Mutating a nanobody against a Clostridium GH25 family lysozyme

The target is a GH25 family lysozyme from Clostridium: MRGIDISMHNGNINFDSVKNAGYDVVIIKATEGVQYVDPFLGQHYNGAKAAGLNIGFYHFMSEKTDPSQQAVDFWNSIKDKQFNVMPCLDIETNSWGRSSNQITDRCLEFLNKFKALSGLSCM

The starting nanobody, numbered sequentially like the target, is: QVQLQESGGGLVQAGGSLRLSCAASGSISIDAKMGWYRQAPGKQREFVAISYRGRTYYAGSVKGRFTISRDNAKNTVYLQMNSLEPEDTAVYYCNVYDDDEQYWGQGTQVTVSA

Every structure and binding outcome here comes from computation rather than measurement.

The first mutant, Y97F in CDR3, leaves predicted binding about the same. The binder's Tyr97 packs against target Glu32 and Tyr36 and hydrogen bonds to Glu32, while phenylalanine keeps only the Tyr36 contact. The hydroxyl therefore seems to add little. The starting design remains the parent.

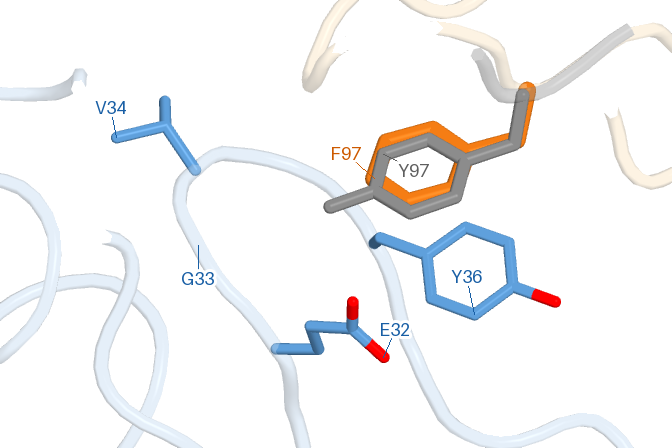
Y97F near target Glu32 and Tyr36, with the old side chain gray, the new one orange and target residues blue. The close-ups each come from a single predicted structure, whose polar contacts are dashed; a bond that most other predictions lack is treated as absent in the text.

Pairing Y52W in CDR2 with D99Y in CDR3 also makes no real difference to predicted binding. Tryptophan retains Tyr52's contact with target Met8 but not with His9. Tyr99 gives up a salt bridge and backbone hydrogen bond to target Lys64, instead resting against that lysine and hydrogen bonding to target Trp96. Gains and losses may cancel, and neither mutation is kept.

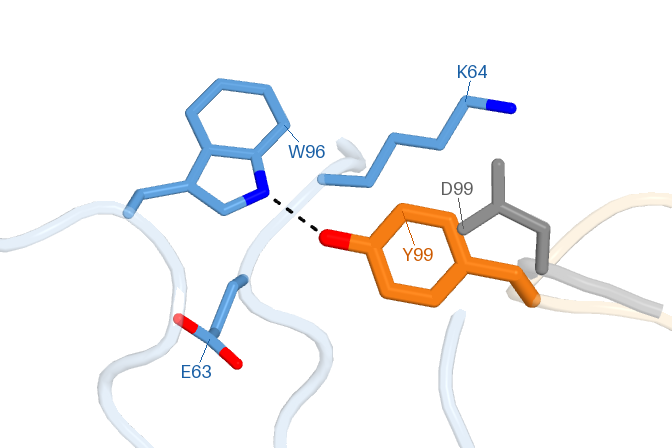
D99Y with target Glu63, Lys64 and Trp96.

With R53G in CDR2 and Q102L in CDR3, predicted binding is stronger. Position 53 has no lasting target contact either way. Gln102 hydrogen bonds to the backbone of target Gln35, whereas leucine lies against both Gln35 and Tyr36, plausibly a better match for an aromatic surface. Elsewhere, the backbone of binder Tyr58 gains a hydrogen bond to target Asn12, Tyr97 loses its bond to Glu32, and binder Lys33 no longer sits near the like charge of target Lys29. The mutations share the credit, and this mutant becomes the parent.

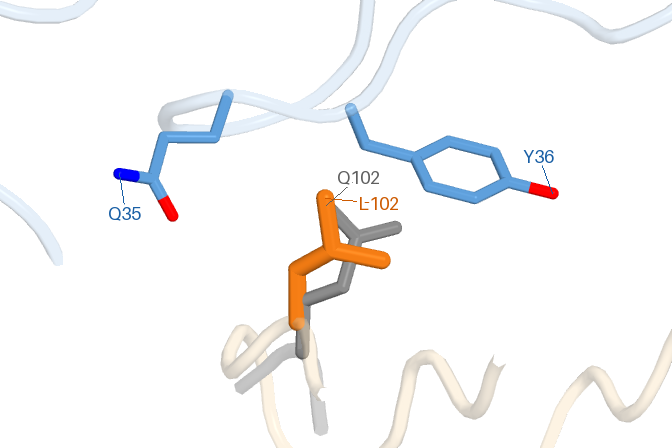
Q102L with target Gln35 and Tyr36.

D100N in CDR3 weakens predicted binding. Asparagine preserves Asp100's hydrogen bond to target Ser62 and its packing on Lys64, and removes a like-charge pairing with Glu32. That looks helpful, but backbone hydrogen bonds from binder Tyr58 to Asn12 and Asp99 to Lys64 disappear. Aspartate may help position the loop, and it stays.

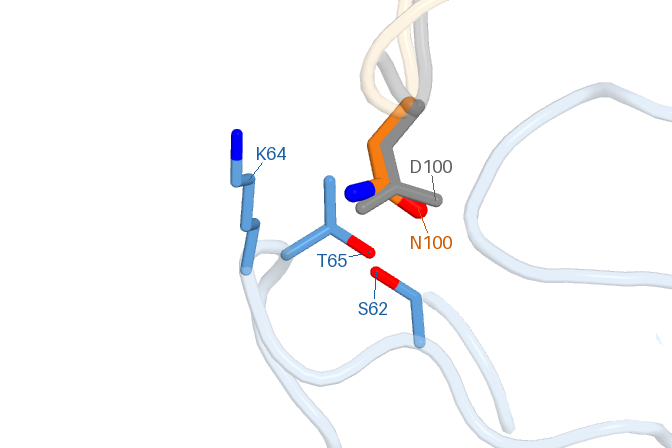
D100N with target Ser62, Lys64 and Thr65.

Predicted binding is much weaker for K33L in CDR1 combined with L102M. Leucine touches target Met8 and Tyr36 as Lys33 does, but cannot form its salt bridge with Glu32. Methionine keeps the contacts of Leu102, while the Tyr58 bond to Asn12 is lost. The missing salt bridge is a likely contributor, though the mutations are not separated. Both are discarded.

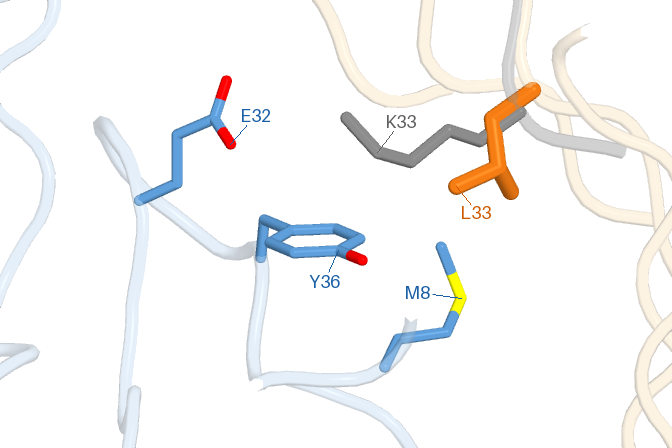
K33L with target Met8, Glu32 and Tyr36.

The mutant carrying K33Q, Y52F, Y57F and D100Y has far weaker predicted binding and is dropped. Gln33 hydrogen bonds to target Tyr36 but lacks the salt bridge. In CDR2, both new phenylalanines lose target His9, and Phe57 also loses Met8. Tyr100 leaves Ser62 and Lys64 for target Phe60 and Thr93. The whole nanobody shifts, so no single mutation can be blamed.

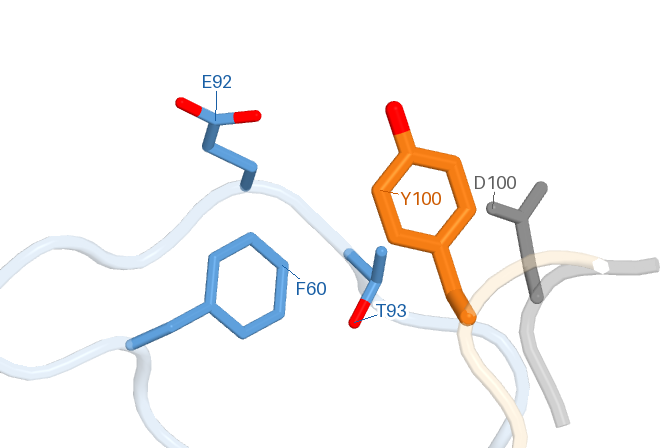
D100Y with target Phe60, Glu92 and Thr93, the old binder overlaid on the new pose.

K33F with D99R leaves predicted binding roughly level. Both salt bridges at these positions vanish: Phe33 rests on target Met8 and His9, and Arg99 finds no steady partner. The nanobody moves, bringing its framework residues Tyr37 and Arg45 against target Tyr36 and Gln35, respectively. These contacts may compensate, so the result says little about the salt bridges in the original pose. The parent is retained.

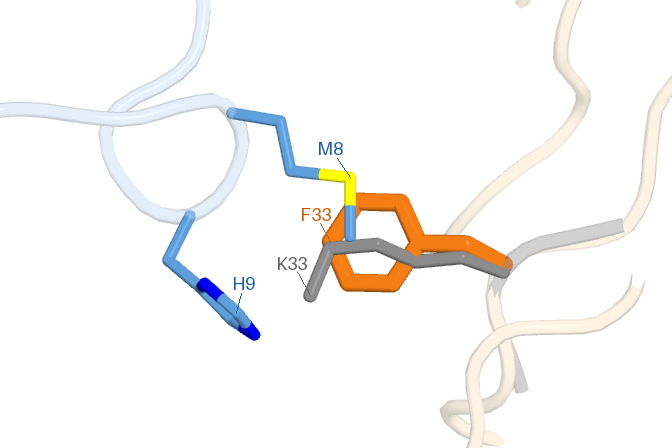
K33F with target Met8 and His9, the old binder overlaid on the new pose.

Combining Y97K and L102S makes predicted binding much weaker. In the parent, both positions cover target Tyr36, which a charged lysine and a small polar serine would probably do less well. No reliable pose emerges to confirm this, and the pair is rejected.

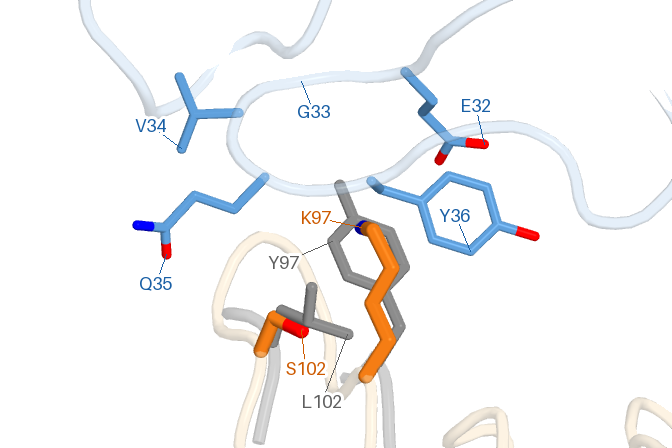
Y97K and L102S with target Glu32 through Tyr36.

For I50D in CDR2 together with Y97K, D100G and L102D, predicted binding is again far weaker. Charges replace side chains that pack on target Met8 and Tyr36, and glycine removes the side chain that reaches Ser62. Any of these could be costly, but the pose is too uncertain to tell. None is kept.

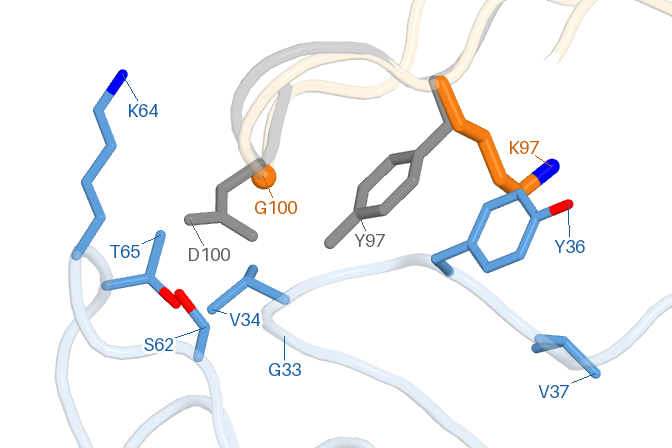
Y97K and D100G overlaid on the parent's pose, with nearby target residues including Tyr36, Ser62 and Lys64.

L102Y alone sharply weakens predicted binding. Leucine fits against target Gln35 and Tyr36, whereas the tyrosine mutant cannot be placed with confidence. The larger, rigid ring may not fit there, so Leu102 stays.

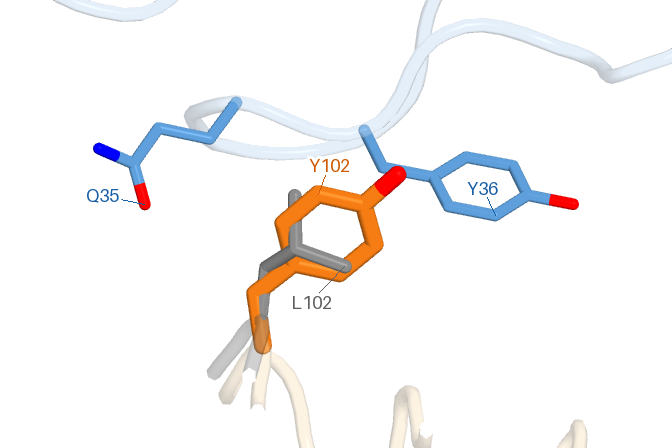
L102Y with target Gln35 and Tyr36.

On its own, Y97K gives weaker predicted binding and is set aside. Lysine still touches target Tyr36 and makes a salt bridge with Glu32, but binder Lys33 loses Tyr36, and the hydrogen bonds from Tyr57 to His9 and Tyr58 to Asn12 go. A new salt bridge apparently does not offset those losses. The drop is smaller than with L102S included, suggesting that the serine carries its own cost.

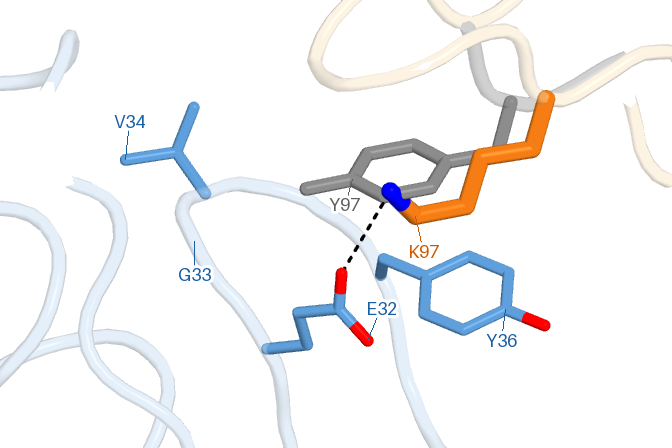
Y97K with target Glu32, Gly33, Val34 and Tyr36.

Predicted binding becomes much weaker with I50L, Y52P and A59S in CDR2 plus Y97W. Leu50 adds target Pro39 to its Met8 contact, Pro52 loses His9, and Ser59 loses a glancing contact with Gln43. Trp97 keeps tyrosine's packing and hydrogen bonds to the backbone of target Val34, but binder Leu102 comes off Tyr36 and Asp100 off Lys64. The bulky ring may displace its neighbors, or proline may distort CDR2. The parent stands.

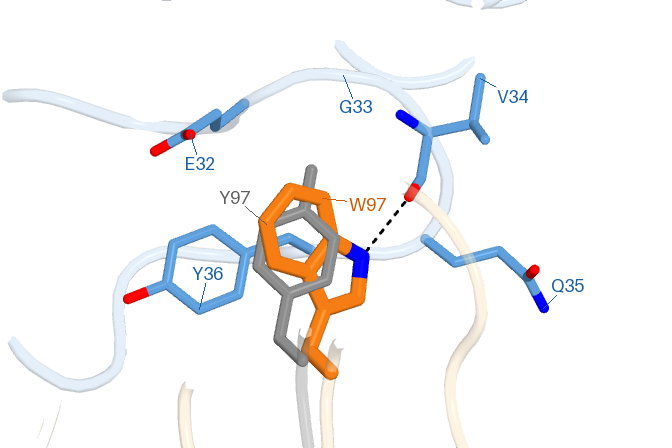
Y97W with target Glu32 through Tyr36.

Y57F with Y97H yields weaker predicted binding. Phe57 still packs on target Met8, His9 and Phe40 but cannot hydrogen bond to His9. His97 touches Tyr36 but not Glu32, and the Tyr58 bond to Asn12 is lost. The contacts do not show which mutation matters more, and neither is carried forward.

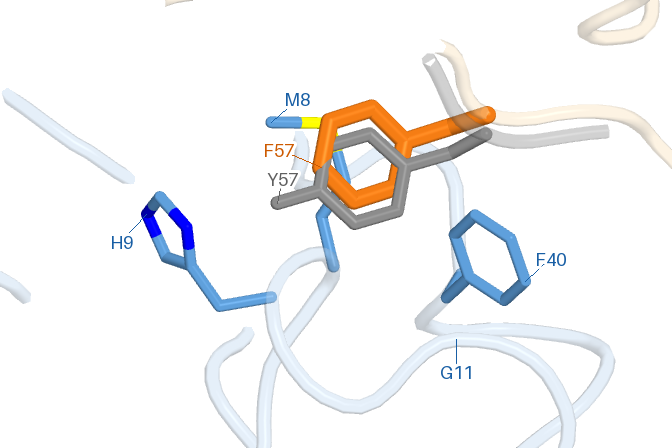
Y57F with target Met8, His9, Gly11 and Phe40.

Y58T in CDR2 strengthens predicted binding. Both tyrosine and threonine hydrogen bond to target Asn12 through their backbone, but the binder's nearby Gly60 now adds backbone hydrogen bonds to Asn12 and Gln43. The effect seems indirect, with the smaller, branched side chain perhaps letting this stretch settle against the target. This mutant is the new parent.

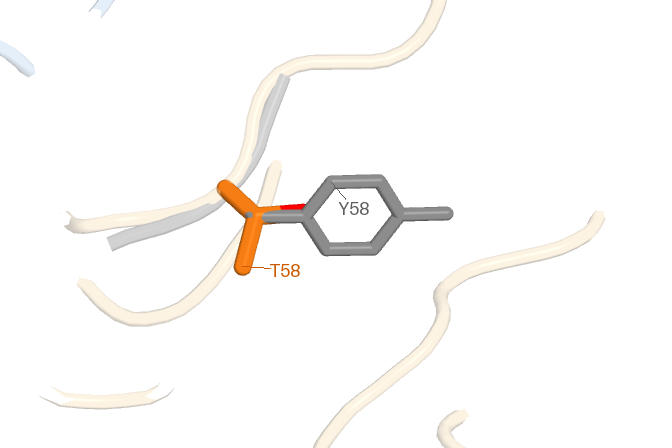
Y58T, with no target residue close enough to be drawn.

With I30S in CDR1 alongside K33R, Y57G and Y97F, predicted binding is stronger. Position 30 has no stable target contact before or after. Arg33 keeps lysine's salt bridge to target Glu32 and its packing on Met8 and Tyr36, despite the nearby Lys29, and Phe97 packs as tyrosine does. Gly57 gives up Met8 and His9 and only grazes Phe40, so a ring is evidently dispensable there. Binder Tyr52 gains a hydrogen bond to His9, while Ile50 leaves Met8. These contacts do not single out a cause, and all four mutations enter the parent.

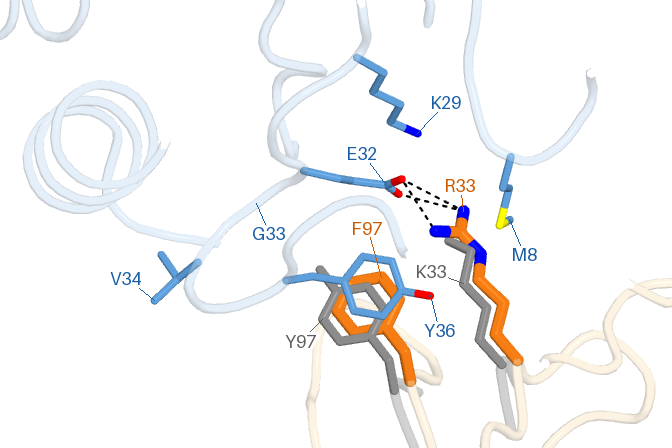
K33R and Y97F with nearby target residues, including Met8, Lys29, Glu32 and Tyr36.

R33H with F97M makes predicted binding far weaker. Histidine is shorter than arginine and mostly uncharged, and methionine has no ring, so the parent's hold on target Glu32 and Tyr36 probably suffers. The modelled pose is too doubtful to check, and the mutant is discarded.

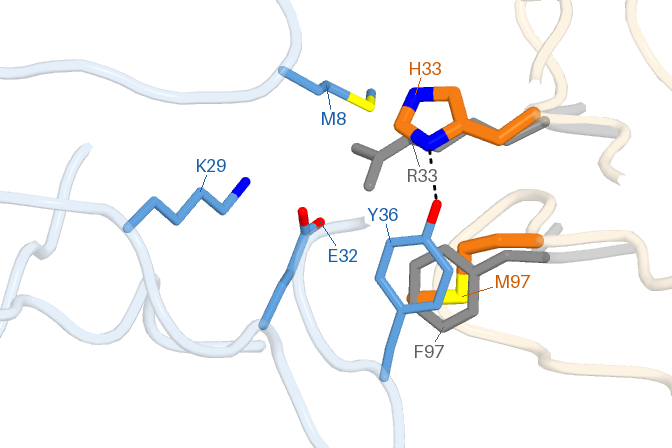
R33H and F97M with target Met8, Lys29, Glu32 and Tyr36.

The best design carries I30S, K33R, R53G, Y57G, Y58T, Y97F and Q102L. Its interface is modelled with confidence, and its predicted binding is much stronger than that of the starting nanobody.

Its sequence is: QVQLQESGGGLVQAGGSLRLSCAASGSISSDARMGWYRQAPGKQREFVAISYGGRTGTAGSVKGRFTISRDNAKNTVYLQMNSLEPEDTAVYYCNVFDDDELYWGQGTQVTVSA

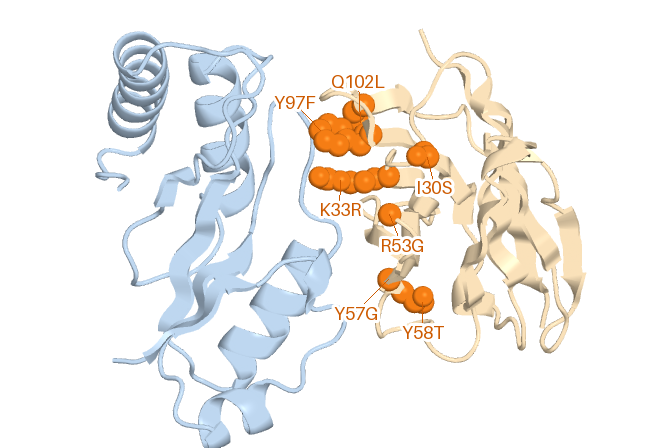
The final complex, with the target pale blue, the binder pale orange and side chains that differ from the start as orange spheres.

Against this target, the predictions favor a long, positive side chain at binder position 33 to pair with target Glu32 and lie across Met8 and Tyr36. They also favor phenylalanine or tyrosine at 97 and leucine at 102 to cover Tyr36. The best design keeps acidic residues at 99 to 101 around target Lys64, with Asp100 reaching Ser62, along with Tyr52 on Met8 and His9 and framework Phe47 on Pro39 and Phe40. Threonine at 58 is preferred to tyrosine, apparently because it helps the backbone meet Asn12 and Gln43.

The predictions disfavor lysine at 97, asparagine at 100 and tyrosine at 102. Polar residues at 102 and uncharged residues at 33 also look risky, although they appear only in combinations, and the Phe33 mutant holds level in a shifted pose.